Substitutions in a minibinder against bacterial molybdopterin adenylyltransferase

The starting design is a helical minibinder of 63 residues that lays its second and third helices against a bacterial molybdopterin adenylyltransferase. All structures described here, and every gain, loss or absence of change in binding, are computed estimates rather than measurements.

Target sequence: MKAAVLTVSDSCAAGSRVDESGPAIVKRLTDAGWTIEETTIVPDEQVEIAGILEQWSMERHVNAIITTGGTGFSPRDVTPEATLSVVDRRAPGISEAIRLYGLNKGVPTACLSRAEAGLRATTLIVNLPGSLKAVQDGMDVLIPLLPHALEMIAGKGH

Starting design: DERRFLELIDSIFRRLRGQNSRNMNELYRELVRFVEEHNPSFETRRAVYDRFFRIYREIKAAQ

A model of the two together, with the target as the first chain:
Amino acid sequence: MKAAVLTVSDSCAAGSRVDESGPAIVKRLTDAGWTIEETTIVPDEQVEIAGILEQWSMERHVNAIITTGGTGFSPRDVTPEATLSVVDRRAPGISEAIRLYGLNKGVPTACLSRAEAGLRATTLIVNLPGSLKAVQDGMDVLIPLLPHALEMIAGKGH
Amino acid sequence: DERRFLELIDSIFRRLRGQNSRNMNELYRELVRFVEEHNPSFETRRAVYDRFFRIYREIKAAQ
Repeated sequence: MKAAVLTVSDSCAAGSRVDESGPAIVKRLTDAGWTIEETTIVPDEQVEIAGILEQWSMERHVNAIITTGGTGFSPRDVTPEATLSVVDRRAPGISEAIRLYGLNKGVPTACLSRAEAGLRATTLIVNLPGSLKAVQDGMDVLIPLLPHALEMIAGKGH
Repeated sequence: DERRFLELIDSIFRRLRGQNSRNMNELYRELVRFVEEHNPSFETRRAVYDRFFRIYREIKAAQ
């Protein structure tokens, strides 16, 4: 199973902050037996986010793309909009489960995430918030779900 | 209505070919707005976005 990880952050892209969230996602995926095809960092620009998502799904044919950052209420936060412009079908239950998980762990601000999830061809794309804590919570939900989700995309599951 | 949608899309693609990288994000945001407002068929939506990114990548490669 091949994954790719996209960090969306103006400051990380400019080099003024070290990305900790992208590497944390990579570690969770590799510990679970995934191959990481590519990682990159882009600024909070809709065309750059969408361009990477399109390339990784349609040219690299990765099974999953996990994004971190750009899911809040700032005018610069456009990762959900970029994701929705790329996907063919929405998978809102994944994003709802991640928000619910945060709420159940006593993080009331989890409901302020505008994160989305969806399918482009055979690629599952999932947004996570930018903080390391939110990334770890999101991966707690995603890691158990991903194998079955990919079986369903391949036409093997329920 | 479809004719007007296609004229707007064609205008975006012409402007894309004449723009630097900084303006390409604004053209993409405009494209997304037009697509969402018109709500075209799945096939048309897919074709419009595929064409945008084909041109976008050509411009980036030429720079």

The binder's Asn25, Tyr28, Phe52, Phe53 and Tyr56 gather around a target helix that presents Gln46, Val47, Ala50 and Gly51. Its Tyr28, Arg45 and Tyr49 reach another helical stretch at Leu84 and Ser85. Salt bridges join the binder's Arg46, Asp50 and Arg57 to the target's Asp88, Arg120 and the Glu54/Glu59 pair, respectively. Substitutions below always refer to the binder, and each design is made from the best design so far and compared with it.

The first design carries Met24Ala, in the second helix, where the methionine only grazes the target's Val47. Against the starting design, predicted binding is a tie. Alanine keeps the same faint contact, which suggests that the longer side chain adds little here. The substitution is not carried forward.

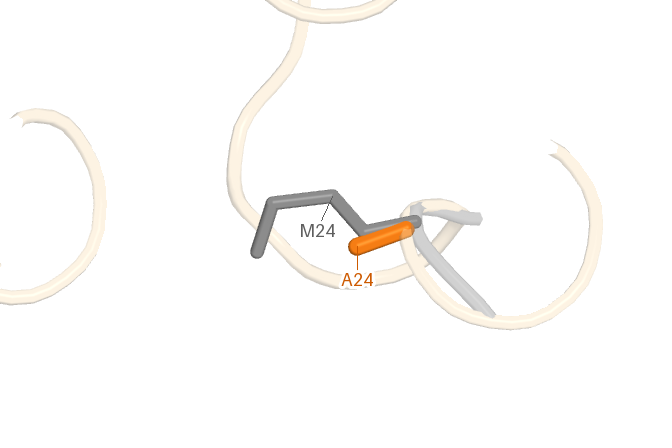
Met24Ala, with no target residue near enough to draw; close-ups show the old side chain in gray, the new one in orange and target residues in blue. In every panel, a dashed line is a polar contact in that particular model; the text follows the consensus of the predictions, so the two can differ.

Phe42Leu/Tyr49Met/Phe53Tyr alters the third helix, where Phe42 rests on the target's Asp88, Tyr49 on Ser85, and Phe53 on Ala50 and Gly51. Set against the starting design, the variant is far inferior in predicted binding and has no reliable placement on the target. A hydroxyl at position 53 may be hard to accommodate over the small, nonpolar alanine and glycine, but the three effects cannot be separated.

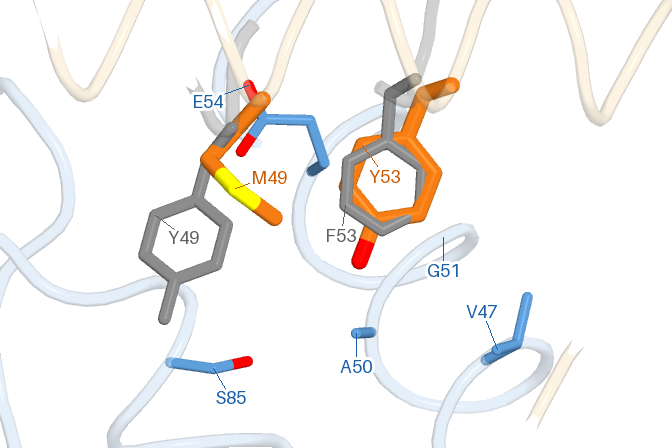
Phe53Tyr and Tyr49Met near the target's Val47, Ala50, Gly51, Glu54 and Ser85.

Phe34Val shrinks a second-helix residue that makes no persistent contact with the target. According to the model, it probably raises affinity. Valine does not engage the target either, so the contacts do not explain the gain; an effect on the binder's own helix packing is one possibility. This becomes the best design so far.

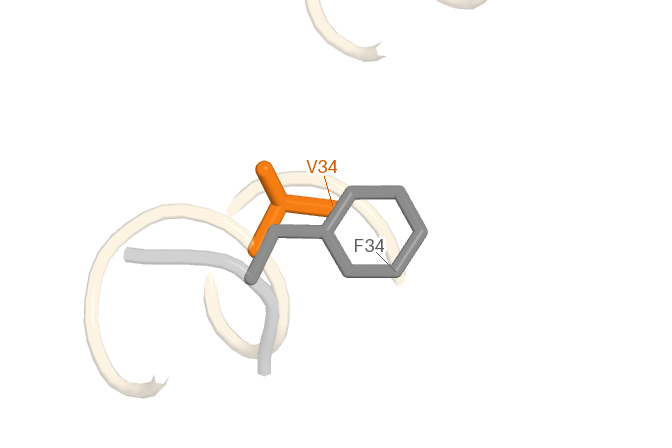
Phe34Val, with no target residue near enough to draw.

Arg29Asn/Tyr49Ser/Phe53Thr puts small polar residues where Arg29 lies against the target's Gln46, Tyr49 against Ser85, and Phe53 across Ala50, Gly51 and Glu54. The predicted effect is a large reduction in binding, and the bound arrangement becomes uncertain. Removing two aromatic rings together plausibly leaves too little nonpolar surface on this face of the third helix.

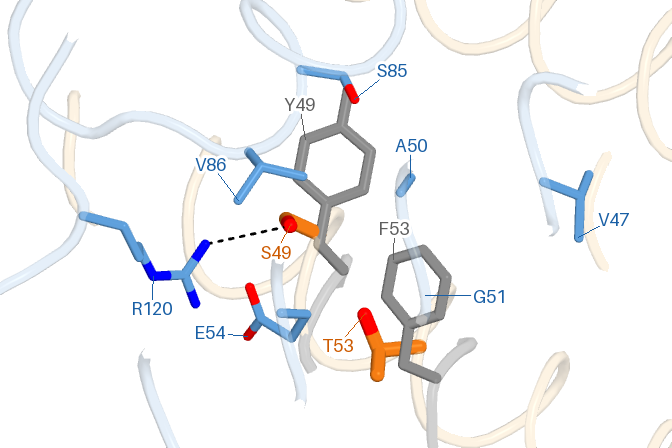
Phe53Thr and Tyr49Ser near the target's Val47, Ala50, Gly51, Glu54, Ser85, Val86 and Arg120.

In Tyr28Lys/Arg29Tyr/Phe42Asp, the original tyrosine covers the target's Gln46, Val47 and Ala50 and hydrogen-bonds to Ser85, while Arg29 meets Gln46 and Phe42 meets Asp88. The set is expected to hurt binding severely. No dependable complex emerges. Lysine probably cannot replace a broad ring spanning two target helices, and an aspartate at position 42 may be repelled by Asp88.

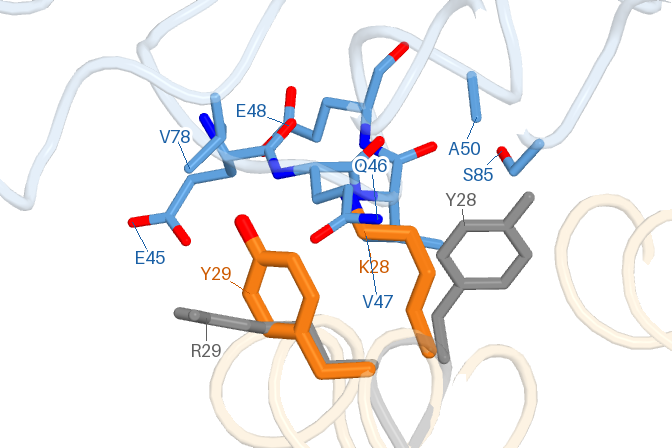
Tyr28Lys and Arg29Tyr, laid onto the earlier design's pose, near the target's Gln46, Val47, Ala50 and Ser85.

Tyr28Phe/Arg29Leu/Arg57Ser removes the hydroxyl that bonds to the target's Ser85, the arginine beside Gln46, and the arginine that pairs with Glu54. In the computed comparison, the best design so far holds a large advantage. Phe28 still covers Gln46, Val47 and Ala50 but loses Ser85, Leu29 still meets Gln46, and Ser57 merely brushes Glu59.

Elsewhere, the binder's Phe53 gains contact with Val86, while Asn25 loses its packing against Glu45 and Arg45 loses its hydrogen bond to the Ser85 backbone. Since much of the nonpolar contact survives, the missing hydrogen bonds and salt bridge are the likelier causes, in unknown proportions.

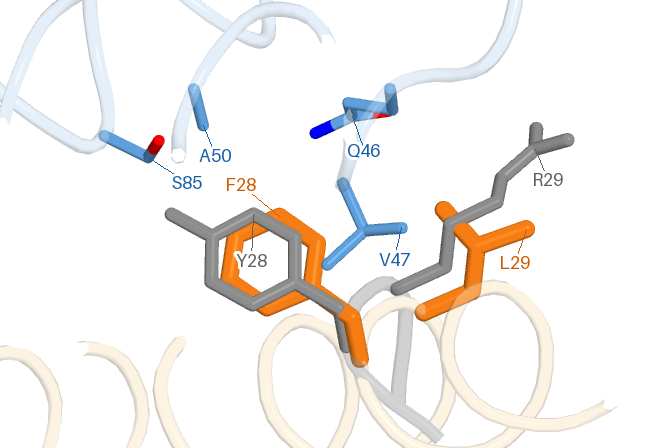
Tyr28Phe and Arg29Leu near the target's Gln46, Val47, Ala50 and Ser85.

Arg29Leu/Arg45Asn/Arg46Trp replaces three arginines. Arg29 touches the target's Gln46, Arg45 hydrogen-bonds to the backbone of Leu84 and Ser85, and Arg46 pairs with Asp88 while lying against the like-charged Arg120. Modelled binding is far weaker than that of the best design so far, with no well-defined position on the target. Asparagine is probably too short to reach the same backbone atoms, and tryptophan cannot form a salt bridge.

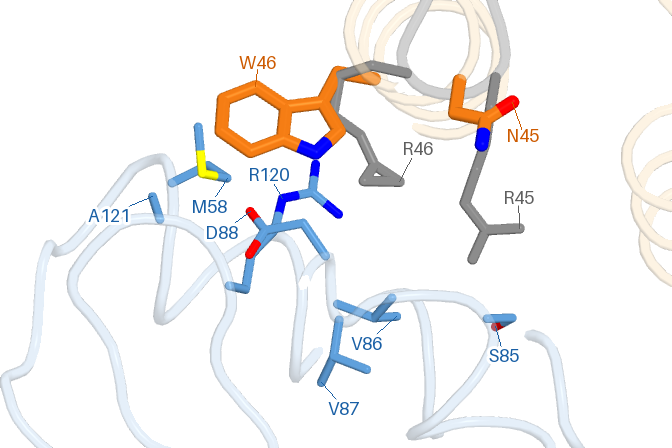
Arg46Trp and Arg45Asn near the target's Ser85, Val86, Val87, Asp88, Arg120 and Ala121.

Arg46Phe/Phe53Ile changes the partner of the target's Asp88 and the ring over Ala50, Gly51 and Glu54. The model indicates that this probably lowers affinity greatly, and it finds no trustworthy binding mode. Any relief of repulsion from Arg120 appears insufficient to offset losing the salt bridge, the flat ring, or both. Branched isoleucine may fit poorly on the shallow surface that glycine leaves.

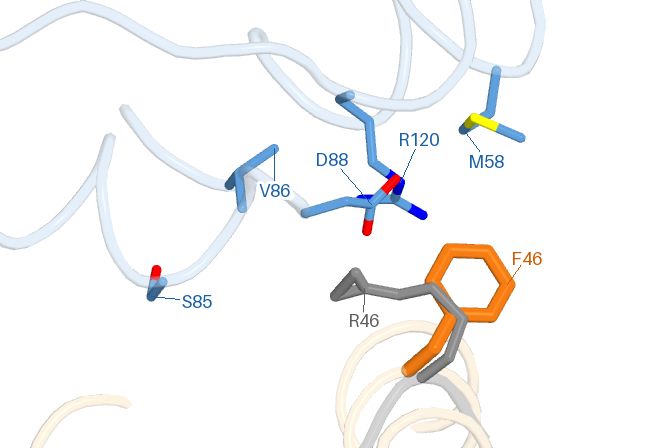
Arg46Phe, laid onto the earlier design's pose, near the target's Met58, Ser85, Val86, Asp88 and Arg120.

Tyr28Thr/Arg29Tyr/Phe53Leu exchanges the two aromatic residues that share the target's Ala50, along with the arginine next to Gln46. The prediction is for sharply reduced binding, and the new side chains cannot be placed with assurance. Threonine retains a hydroxyl and leucine remains hydrophobic, but both are smaller than the rings they replace, so reach and shape may matter as much as chemical class.

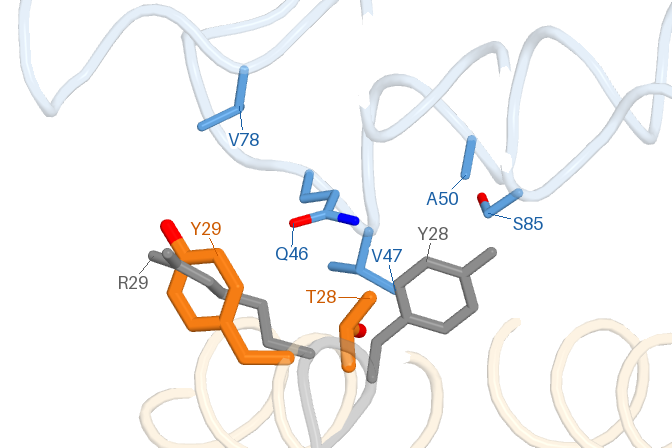
Tyr28Thr and Arg29Tyr, laid onto the earlier design's pose, near the target's Gln46, Val47, Ala50, Val78 and Ser85.

Phe52Tyr/Tyr56Arg concerns neighbors on successive turns of the third helix, both resting on the target's Val47. The pair is predicted to harm binding substantially. The complex is too uncertain to assign contacts, but adding a hydroxyl and a charge around a valine likely makes its surroundings too polar.

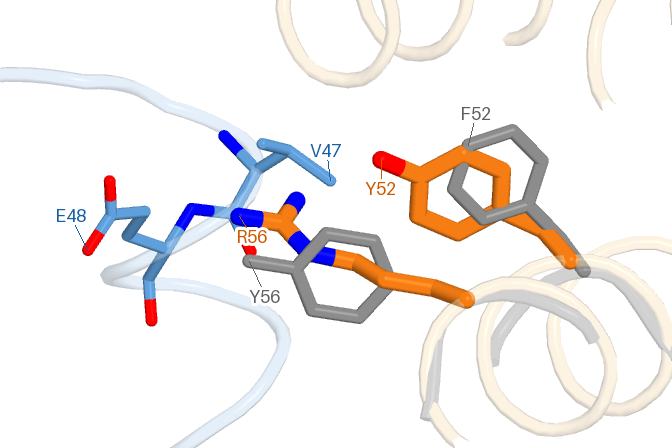
Tyr56Arg and Phe52Tyr, laid onto the earlier design's pose, near the target's Val47 and Glu48.

Phe42Arg/Tyr49Ile replaces the rings lying on the target's Asp88 and Ser85. Here the computed binding advantage goes to the variant. Arg42 lies along Asp88 and Arg89, despite sharing the latter's charge, and Ile49 only skims Ser85, Val86 and Arg120. The binder's Val32 now contacts Ser85, and Phe53 extends to Val47.

The smaller residue at position 49 may let its neighbors settle closer, and arginine may suit the polar strand, although it forms no salt bridge. Neither substitution can be credited alone. Both join Phe34Val in the best design so far.

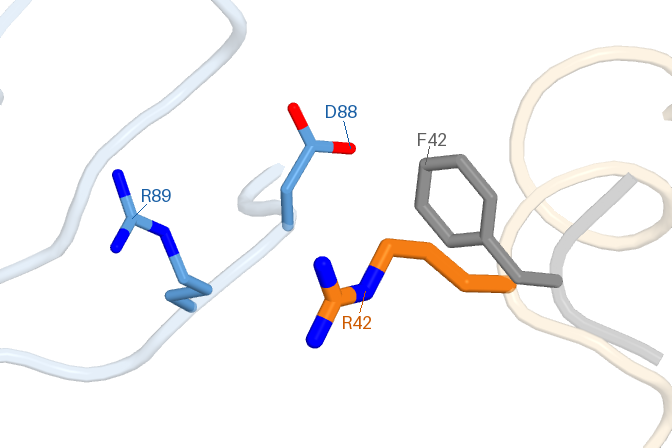
Phe42Arg near the target's Asp88 and Arg89.

Tyr28Val/Arg42His/Phe53Met changes the tyrosine bonded to the target's Ser85, the arginine along Asp88 and Arg89, and the phenylalanine covering Val47, Ala50, Gly51 and Glu54. Compared with the best design so far, the variant has much poorer predicted binding and no convincing docked position. Valine and methionine are both nonpolar, which again suggests that hydrophobicity alone does not replace the rings, though the histidine may also contribute.

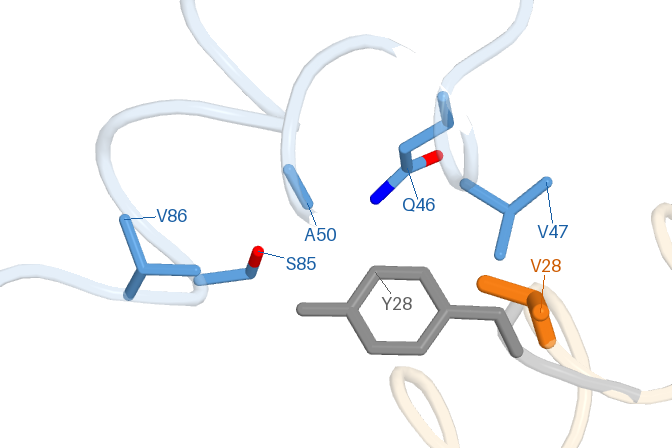
Tyr28Val, laid onto the earlier design's pose, near the target's Gln46, Val47, Ala50, Ser85 and Val86.

Arg57Pro acts on a third-helix residue that forms salt bridges with the target's Glu54 and Glu59 and lies against Gln55. By the model's estimate, it probably causes a large drop in affinity. Proline makes no lasting target contact, and the binder's Arg42 is no longer close to Arg89. This single substitution shows that position 57 matters to the prediction, although proline may distort the helix as well as remove the charge.

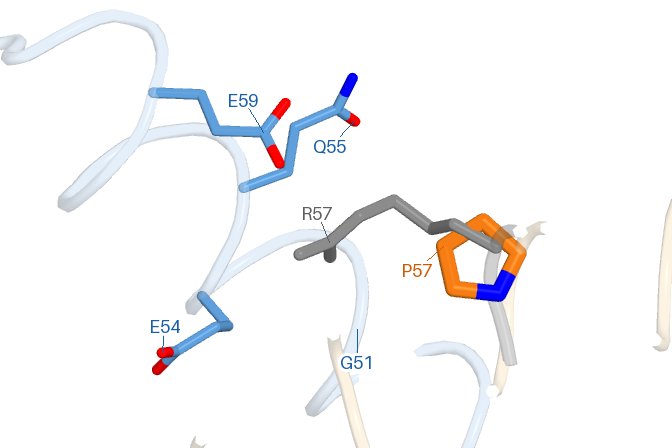
Arg57Pro near the target's Gly51, Glu54, Gln55 and Glu59.

In Asp50Asn/Phe52Ala/Arg57Asp, the original Asp50 pairs with the target's Arg120 while sitting near the like-charged Glu54, Phe52 rests on Val47, and Arg57 pairs with Glu54 and Glu59. Binding is predicted to fall steeply, leaving the complex unresolved. Asparagine gives up the charge that complements Arg120, alanine uncovers Val47, and aspartate would face an acidic patch; any of these could account for the loss.

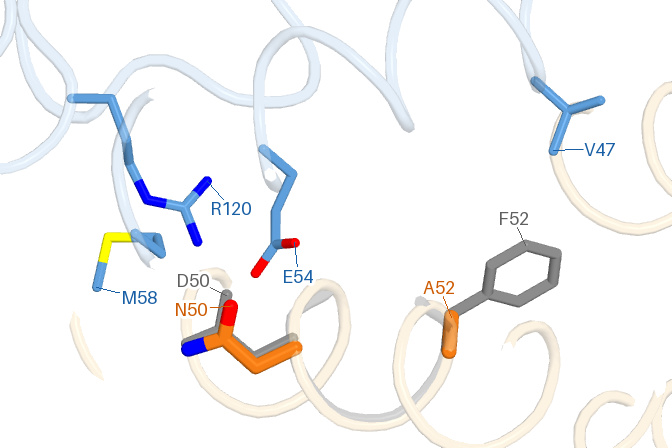
Asp50Asn and Phe52Ala, laid onto the earlier design's pose, near the target's Val47, Glu54, Met58 and Arg120.

Gln19Ser/Arg22Glu/Arg29Gln involves a loop residue and a second-helix residue with no regular target contact, plus an arginine that now only grazes the target's Gln46. The set is expected to help binding. Ser19 and Glu22 remain off the interface, and Gln29 touches Gln46 just as lightly, so the contacts offer no explanation. A lower positive charge or a steadier start to the helix might be involved. All three are retained in the best design so far.

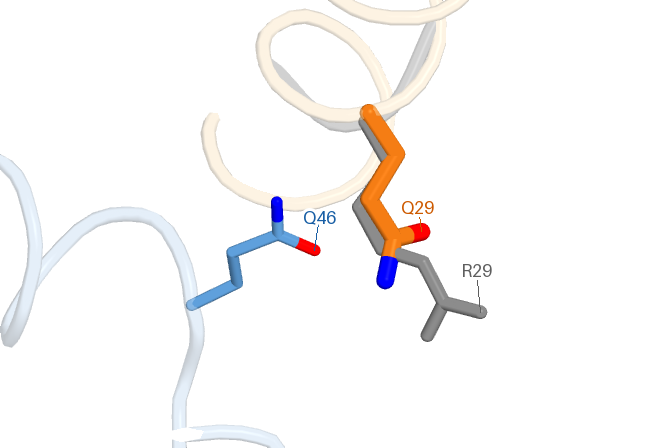
Arg29Gln near the target's Gln46.

Ile49Arg/Phe52Leu/Arg57Gln alters a light contact with the target's Ser85 and Val86, the ring on Val47, and the residue that pairs with Glu54 and touches Gln55. The computed comparison strongly favors the best design so far, and the variant's placement is doubtful. Arginine at position 49 could be repelled by the target's Arg120, leucine offers Val47 less surface, and glutamine cannot keep the salt bridge.

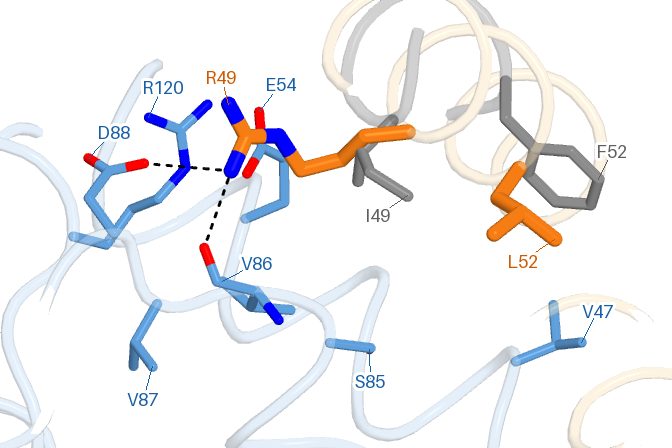
Ile49Arg and Phe52Leu near the target's Val47, Glu54, Ser85, Val86, Asp88 and Arg120.

In Asn25Ser/Arg42Gln/Tyr56Phe, the original Asn25 hydrogen-bonds to the target's Glu45 and to the backbone of Gln46 and Val47, and also rests on Val47. Arg42 lies against Arg89, and Tyr56 against Val47. Set against the best design so far, the variant is inferior in predicted binding. Ser25 barely reaches Glu45 and Val47, whereas Gln42 gains a hydrogen bond to the Asp88 backbone and Phe56 keeps its contact. The loss of the asparagine's hydrogen bonds is the most plausible cause, though it is not isolated.

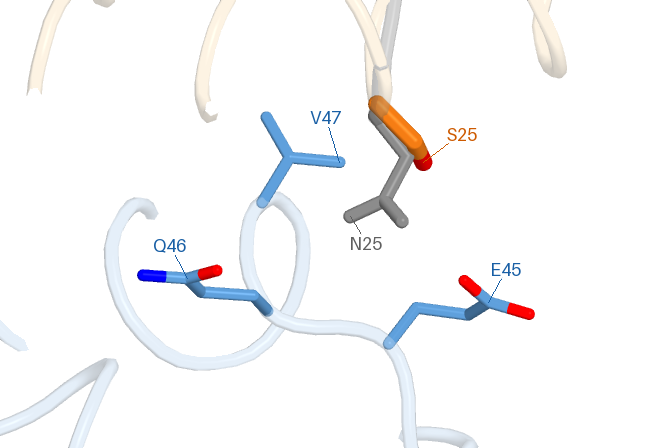
Asn25Ser near the target's Glu45, Gln46 and Val47.

The best design overall carries Gln19Ser/Arg22Glu/Arg29Gln/Phe34Val/Phe42Arg/Tyr49Ile. It is predicted to bind far better than the starting design, and its interface is modelled with confidence.

Final design: DERRFLELIDSIFRRLRGSNSENMNELYQELVRVVEEHNPSRETRRAVIDRFFRIYREIKAAQ

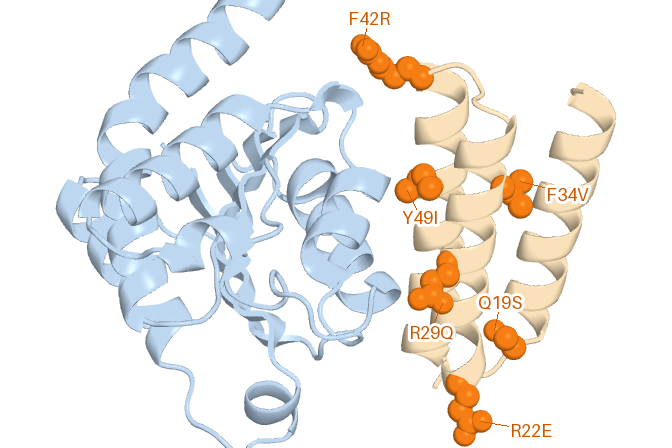
The whole final complex, with the target in pale blue, the binder in pale orange and the side chains that differ from the start as orange spheres.

For this target, the predictions favor aromatic cover over Val47, Ala50 and Gly51, supplied by the binder's Tyr28, Phe52, Phe53 and Tyr56, with the Tyr28 hydroxyl reaching Ser85. They also favor a matched polar border: Asn25 for Glu45 and the adjoining backbone, Arg45 for the backbone of Leu84, Ser85 and Val87, Arg46 for Asp88, Asp50 for Arg120, and Arg57 for Glu54. Most of these assignments are inferred from contacts and combined substitutions.

The predicted gains come from positions at the edge of the interface or away from it, including arginine at 42 together with isoleucine at 49. The predictions argue against replacing the central rings with smaller or charged residues, adding polarity around the target's Val47, shortening the hydrogen-bonding side chains, removing or reversing the paired charges, and placing proline at position 57.